Student: The binder covers a surface of helices, strands and loops on a putative bacterial pre-16S rRNA nuclease.

The target sequence is MRILGIDHGDKRVGLALSDPLGITAQPLATISAVEAMAKIKDVIIQYPEIALIVVGLPKNLRGEIGPQGEKVQQFMAELKTITDLKIISWDERFSTKAMERELIEAGLSREKRKSVIDKLAAAAILQNYLDSQRHAPKN

The starting binder, our first baseline, is QFFDFYEGDSDNMIIFMLMLIYTARKEFKASNGDTKAVEKLLDRLRKFIKSPDKAKAIDRLKDLLKKFDGDAEKAFKEFKKEMRKFQ

In silico complex, binder last:
């Protein structure tokens, strides 16, 4: 089984896909927000082994859902109308600054870091989810 | 096949290497610093990797973890520097 990660934005939607063991996430595509439902439906058909959809949910530093989070909730409601797959939200409060710091330490140029960061968000959301499921606390 | 989206794309290789570091670091921490646990995780992933470049990256991280046994963060730092090959 594989897991589809989604980073919803006003203009663009980022997609990422896991390996069958759920170890790593990789970017799949960036699609237009206007065409998102049609394109996501095509992805689900193309990858029939997808069994779960994980959608990033932005929250403020206090853990509250603001206007962008409300747009994500509306997106998820619409997504439920086009597929029977399980859809969950995942807290995306981890910082792109931390990932940019890794790229700076690697010695990458500013231009390359910007290009990578623009493609990274869906994969980062999905990777955080995958790692959390593998290391879920045990009592 | 499904692991090799954007094969040949340098941004895809950098993102793959970054995700390897993140998941390997999490596994290292969760296993109380057991580099063998990280190596086993990488071995499981390796079975599904079709891209020669991604396969080499996994093998390279494993080699660094063995080279710097007892200091996995040094292995992660060295591996991270190799992202420059795809700049």
């Amino acid at each position: 089984m594989r897991i589809l990660g989604i980073d919803h934005g006003d203009k663009r939607v980022g997609l990422a896909l896991s390996d069958p063991l759920g170890i790593t996430a990789q970017p799949l595509a960036t699609i237009s927000a206007v065409e998102a439902m049609a394109k996501i439906k095509d992805v689900i058909i193309q990858y029939p082994e997808i069994a779960l959809i994980v959608v990033g949910l932005p929250k403020n530093l206090r853990g509250e859902i603001g206007p962008q989070g409300e747009k994500v909730q509306q997106f998820m409601a619409e997504l439920k109308t086009i597929t029977d797959l399980k859809i969950i939200s995942w807290d995306e409060r981890f910082s792109t600054k931390a990932m940019e710091r890794e790229l700076i330490e690697a010695g990458l140029s500013r231009e390359k870091r910007k290009s990578v960061i623009d493609k990274l968000a869906a994969a980062a959301i999905l990777q955080n989810y995958l790692d959390s499921q593998r290391h879920a606390p045990k009592n | 096949q499904f692991f090799d989206f954007y094969e040949g794309d340098s941004d895809n290789m950098i993102i793959f290497m970054l995700m390897l570091i993140y998941t390997a670091r999490k596994e290292f921490k969760a296993s109380n610093g057991d580099t063998k646990a990280v190596e086993k995780l990488l071995d499981r992933l390796r079975k599904f990797i079709k891209s020669p470049d991604k396969a080499k990256a996994i093998d390279r991280l494993k080699d660094l973890l063995k080279k710097f046994d007892g200091d996995a963060e040094k292995a992660f730092k060295e591996f991270k520097k190799e992202m420059r090959k795809f700049q």

Tutor: Binder helix 1 runs along that surface, with helices 2 and 4 at its edges. All structures and binding effects here are computed, not measured.

Student: Do F5L, L45M and K54I loosen the binder's hold?

Tutor: Yes, the predicted hold is weaker. In the opening loop, L5 only grazes target L28. M45 trades target D19 for T24, and I54, in helix 3, cannot hydrogen-bond to target Q26. Any of these could contribute.

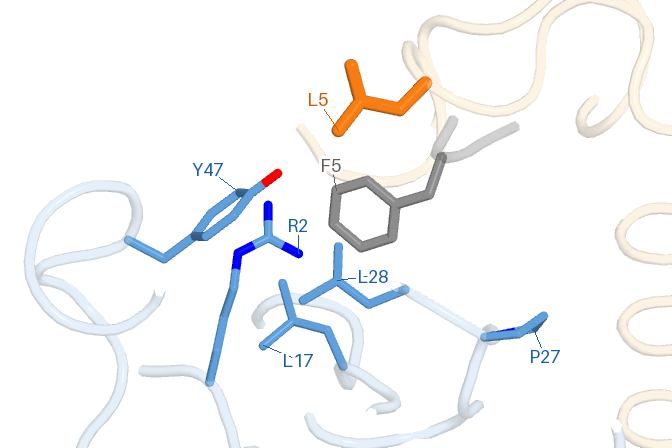
F5L near target L28 and Y47, with the old side chain gray, the new one orange and target residues blue. Here and below, any dashes link polar atoms that lie close in one sampled model; the text counts only contacts that most of the models share.

Student: Do F3T, I14V and I15Y improve the fit?

Tutor: No, predicted binding is much worse. In helix 1, the smaller V14 loses target K112. Y15 hydrogen-bonds to the backbone of target A25 and A123 but gives up V116 and K119, so it may be too bulky for the isoleucine's place. T3 hardly touches the target.

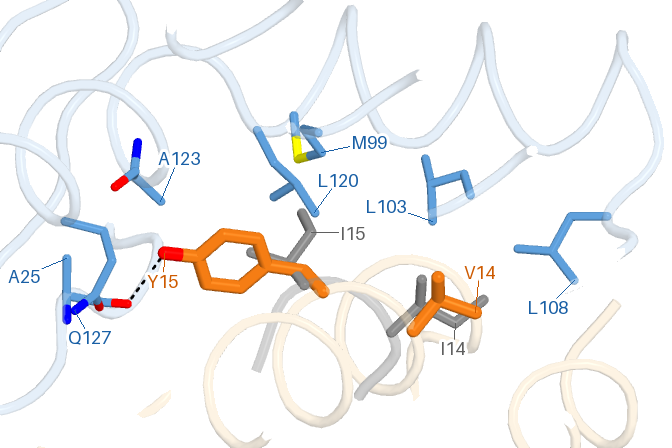
I15Y and I14V with target A25, L108, L120 and A123.

Student: Where does Y22L, E27R and Q87Y stand against the baseline?

Tutor: Far behind, as modelled. L22 still meets target M99, but R27 replaces a salt bridge to target R134 with a likely repulsion. At the binder's tail, Y87 shifts its hydrogen bond from the backbone of target S109 to that of A106.

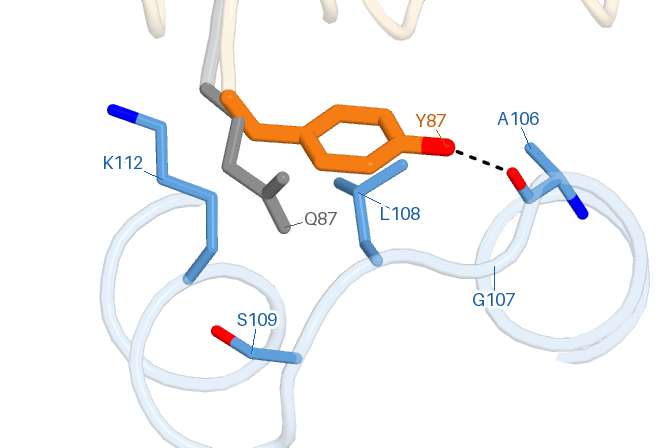
Q87Y with target A106, L108, S109 and K112.

Student: Can I order F3V, T23K and K26G without losing binding?

Tutor: No, binding is expected to drop. K23 pairs with target D131 but brings positive charge near R134, to which the threonine hydrogen-bonds. G26 loses target D131 and may destabilize helix 1. V3's new packing on target L28 and Y47 apparently cannot compensate.

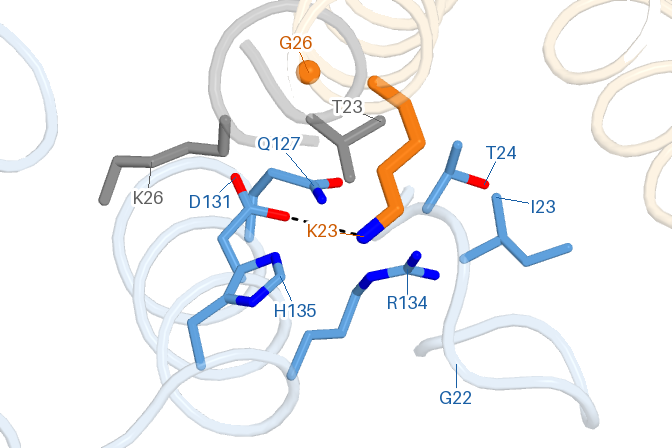
T23K and K26G with target I23, D131 and R134.

Student: What is the impact of L18V, T23E and F86Y?

Tutor: Negative, the predictions suggest. E23 pairs with target R134 but sits near D131, so either charge here meets a like one. The shorter V18 exchanges target L120 for L103, while position 86 still only brushes target K112.

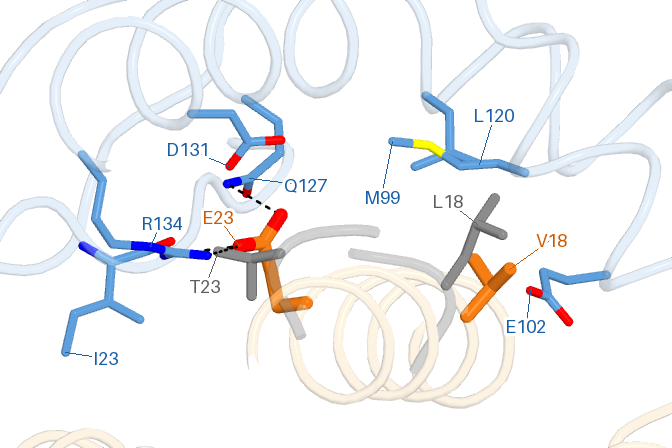
T23E and L18V with target M99, L120, D131 and R134.

Student: If the baseline acquires F2P, F3L and Y22K, which way does binding move?

Tutor: It is predicted to stay about flat. K22 keeps target M99 and adds a hydrogen bond to N128 and a salt bridge to D131. P2 loses target Y47, and L3 barely reaches R2. Gains and losses may cancel, or both may matter little.

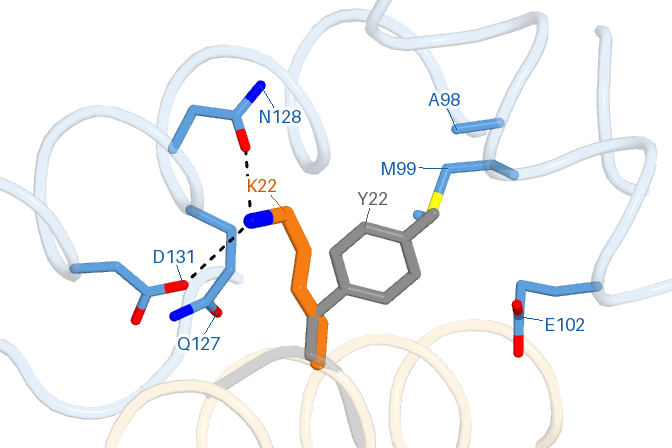
Y22K with target M99, N128 and D131.

Student: Do L18I, E27D and R84K weaken the hold?

Tutor: Yes, the modelled hold is reduced. Like valine, I18 trades target L120 for L103, hinting that branching near the backbone fits poorly. The shorter D27 loses the salt bridge to target R134, and K84, in helix 4, largely withdraws from target A106 and G107.

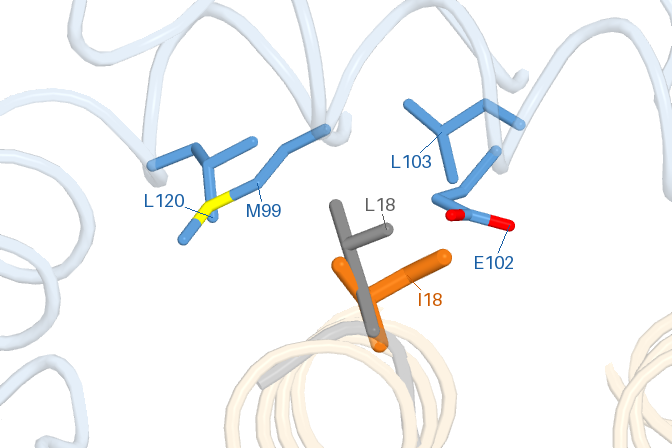
L18I with target M99, E102, L103 and L120.

Student: Do M19H, L45N and R84L make a better match?

Tutor: No, computed binding worsens greatly. H19 leaves target Q127 and sets a polar ring against P27, L120 and A123, perhaps a poor exchange despite a hydrogen bond to A25. N45 abandons target D19 and I23, and L84 swaps target G107 for L108.

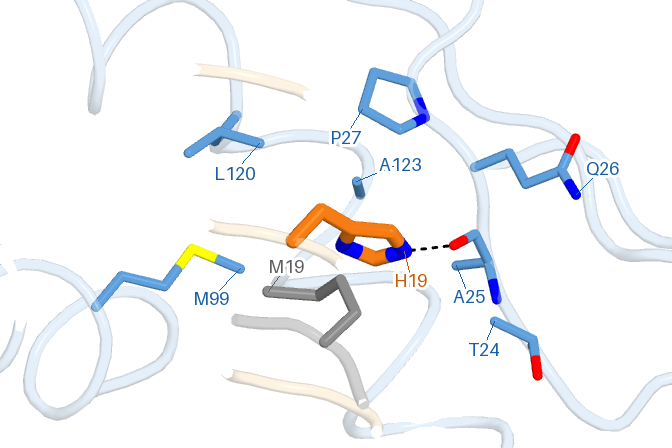
M19H with target A25, P27, L120 and A123.

Student: How does M19E, K26T and E27L compare with the baseline?

Tutor: It falls behind in the predictions. E19 retains target Q127 but lays an unpaired charge against A25, where neutral methionine is probably more comfortable. T26 still touches target D131, while L27 loses R134 and H135.

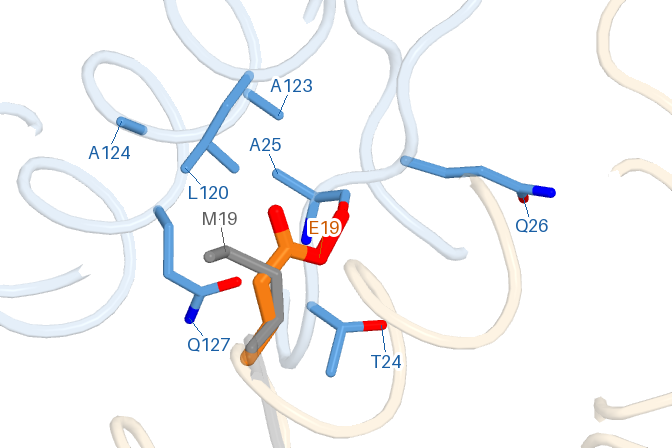
M19E with target A25, A123 and Q127.

Student: Could I order F2L, Y6P and Y22E and keep binding?

Tutor: Yes, predicted binding holds roughly steady. L2 moves from target Y47 to K39 and V43, and P6 lets go of L28, suggesting an adaptable opening loop. E22 keeps target M99 and seems tolerated even near D131.

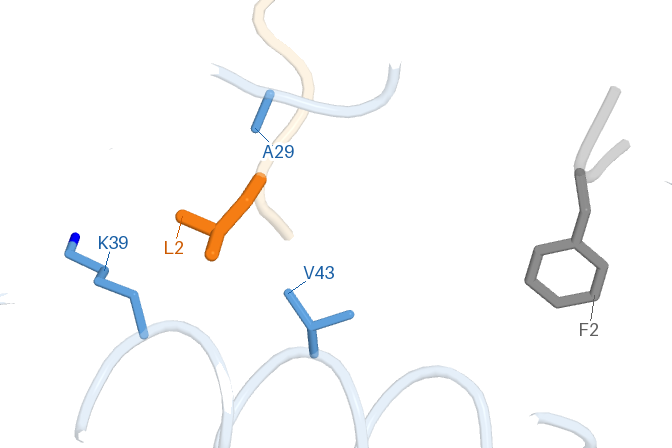
F2L with target A29, K39 and V43, the old binder overlaid on the new pose.

Student: What effect do I14W, K80Q and Q87D have?

Tutor: A strongly negative one, as computed. The large W14 keeps target V116 but loses L108 and K112. In helix 4, neutral Q80 forfeits salt bridges to target E102 and E105. D87 gains one to target K112, while binder D11 loses its own.

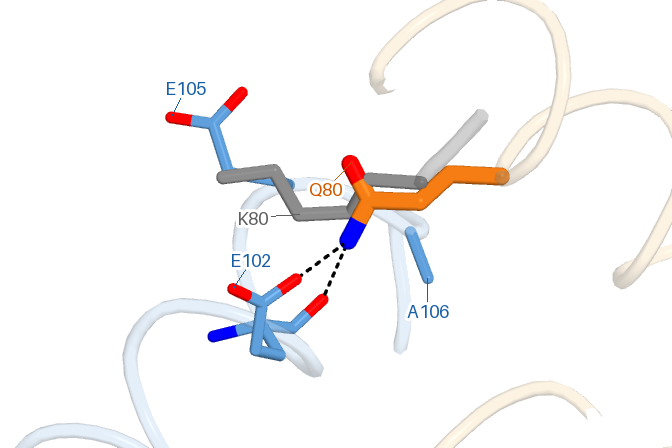
K80Q with target E102, E105 and A106.

Student: Suppose the baseline takes A30I, L45G and K80N. Where does binding go?

Tutor: Sharply downward, in the prediction. The binder shifts, and all three positions lose steady contact: 30 with target H135, 45 with D19 and I23, and 80 with E102, E105 and A106. Stripping helix 2 of a leucine and helix 4 of a charge plausibly loosens both edges.

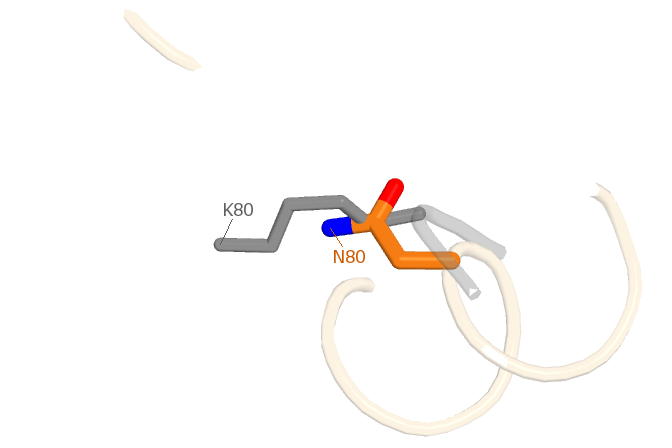
K80N with the old binder overlaid on the new pose and no target residue close enough to draw.

Student: Do D11H, I14Y and Y22Q reduce the hold?

Tutor: Yes, the predicted loss is large. H11 gives up the aspartate's salt bridges to target K112 and K119 and its hydrogen bond to S115. Y14 leaves target L108, K112 and V116 for L103, and Q22 only skims M99. Both charge pairing and hydrophobic fit appear to suffer.

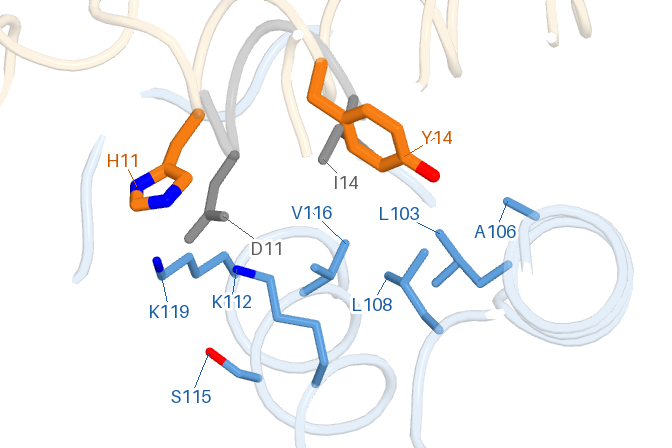
D11H and I14Y with target L103, K112, S115 and K119.

Student: Do T23G, F48Y and Q87D improve complementarity?

Tutor: Yes, predicted binding improves, and this variant becomes the baseline. D87 keeps the glutamine's contacts and adds a hydrogen bond to target S109, near the positive K112. Y48 preserves packing on target P20 and L21. G23 keeps only a backbone hydrogen bond to target R134, but binder M19 gains T24 and A123, perhaps because the helix has more room. No mutation can take sole credit, and Q87D also appears in an earlier, much poorer variant.

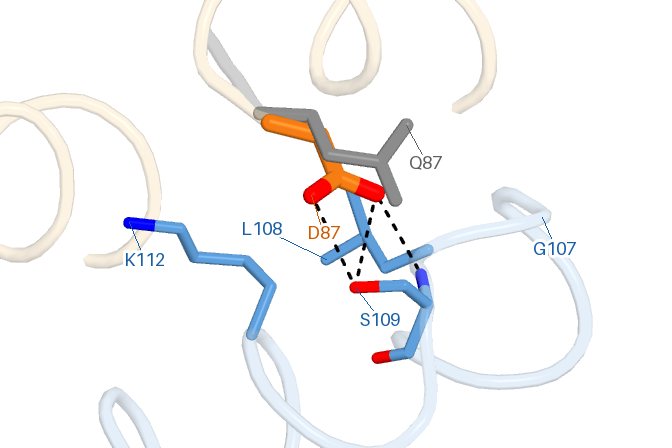
Q87D with target L108, S109 and K112.

Student: Where does D11F, K80N and K81L stand against this baseline?

Tutor: Far behind, by prediction. F11 covers the same target residues as aspartate but cannot pair with K112 or K119. N80 hydrogen-bonds to target E102 yet loses both salt bridges. L81's added packing on target A106 seems a poor substitute for those charges.

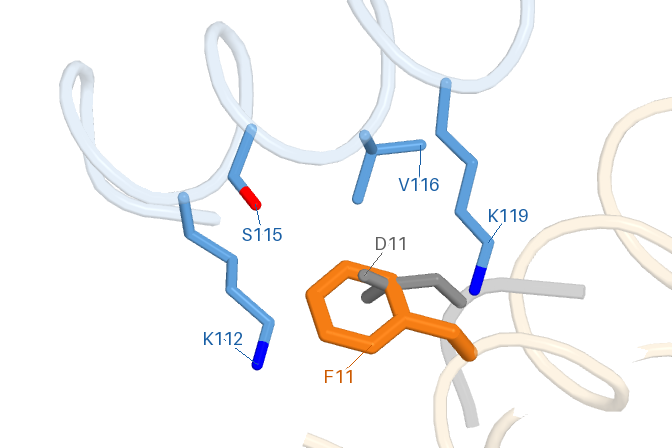
D11F with target K112, S115, V116 and K119.

Student: Can I order K26A, E27I and L41E without sacrificing binding?

Tutor: Yes, binding is expected to improve, and these carry forward into the baseline. A26 still packs on target D131 and R134, without a positive charge beside that arginine. I27 trades its predecessor's salt bridge for packing on target I23 and R134, while E41 mostly releases I23. Compact nonpolar packing may suit this end of helix 1, though the earlier L27 makes no steady contact and the three mutations cannot be separated.

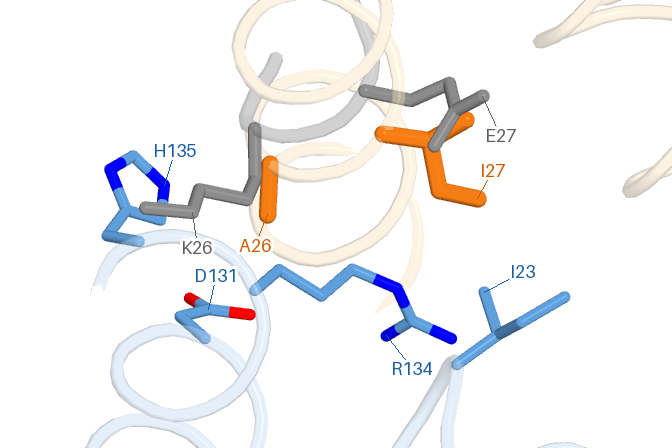
K26A and E27I with target I23, D131 and R134.

Student: How would you describe the impact of I15V, L18I and R44E?

Tutor: Negative, according to the predictions. V15 loses target P27 and K119, I18 exchanges M99, E102 and L120 for L103 alone, and E44, in helix 2, leaves L21. The binder shifts, possibly because helix 1 no longer fills its hydrophobic site.

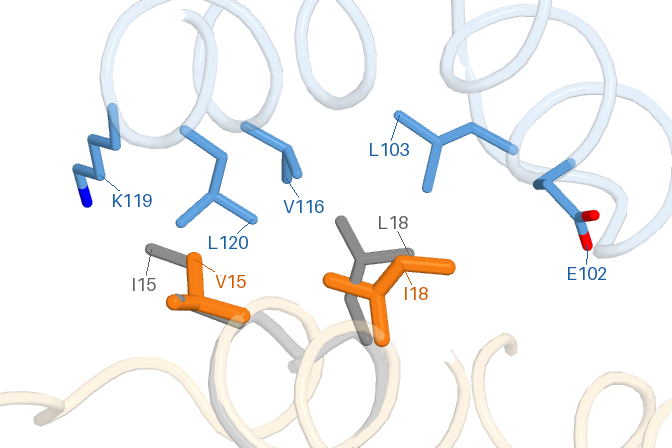
I15V and L18I with target L103, V116 and L120, the old binder overlaid on the new pose.

Student: With K40D, K80Q and R84K added to the baseline, which way does binding move?

Tutor: Far downward, as modelled. Position 40 has no steady contact either way. Q80 replaces salt bridges to target E102 and E105 with hydrogen bonds, and K84 scarcely reaches A106 and G107. The binder shifts and its D11 loses the salt bridge to target K112, so the disturbance seems to spread beyond helix 4.

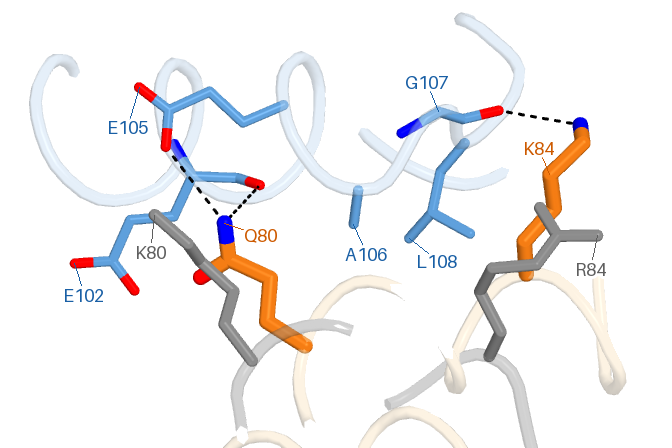
K80Q and R84K with target E102, E105, A106 and G107.

Student: Which design is best overall?

Tutor: The one carrying T23G, K26A, E27I, L41E, F48Y and Q87D. Its interface is confidently modelled, and it is predicted to bind far better than the start.

Its sequence is QFFDFYEGDSDNMIIFMLMLIYGARAIFKASNGDTKAVEKELDRLRKYIKSPDKAKAIDRLKDLLKKFDGDAEKAFKEFKKEMRKFD

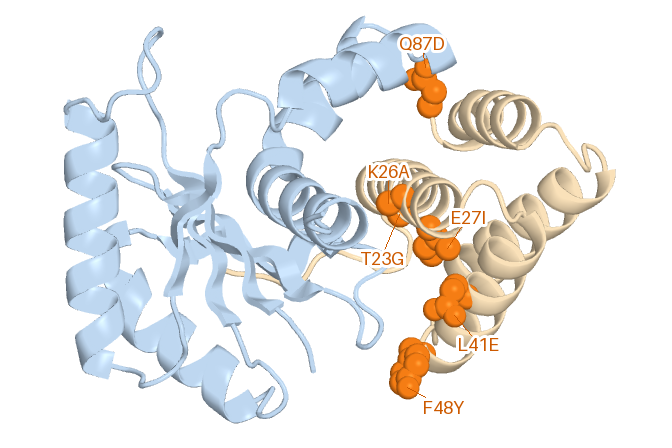
The final complex, with the target pale blue, the binder pale orange and side chains that differ from the start as orange spheres.

Student: So what does this target want from a binder?

Tutor: The predictions favor a hydrophobic center with matched charges around it, though the mutations come in groups, so each preference is an inference. Binder I14, I15, L18 and M19 carry the center, against target P27, M99, L108, V116, L120 and A123. Binder D11 supplies an acid for target K112 and K119, and binder K80 a base for E102 and E105. Every variant altering one of these six positions fares worse.

At the edges, the predictions favor binder L45 against target I23, an aromatic at 48 against P20 and L21, R84 against A106 and G107, and possibly D87 beside S109. Near target D131 and R134, they lean toward small residues at binder 23 and 26, with isoleucine at 27. Binder positions 2, 6 and 22 allow some variety.

They argue against neutralizing binder 11 or 80, shrinking or enlarging 14 and 15, branching near the backbone at 18, polar side chains at 19, and either charge at 23.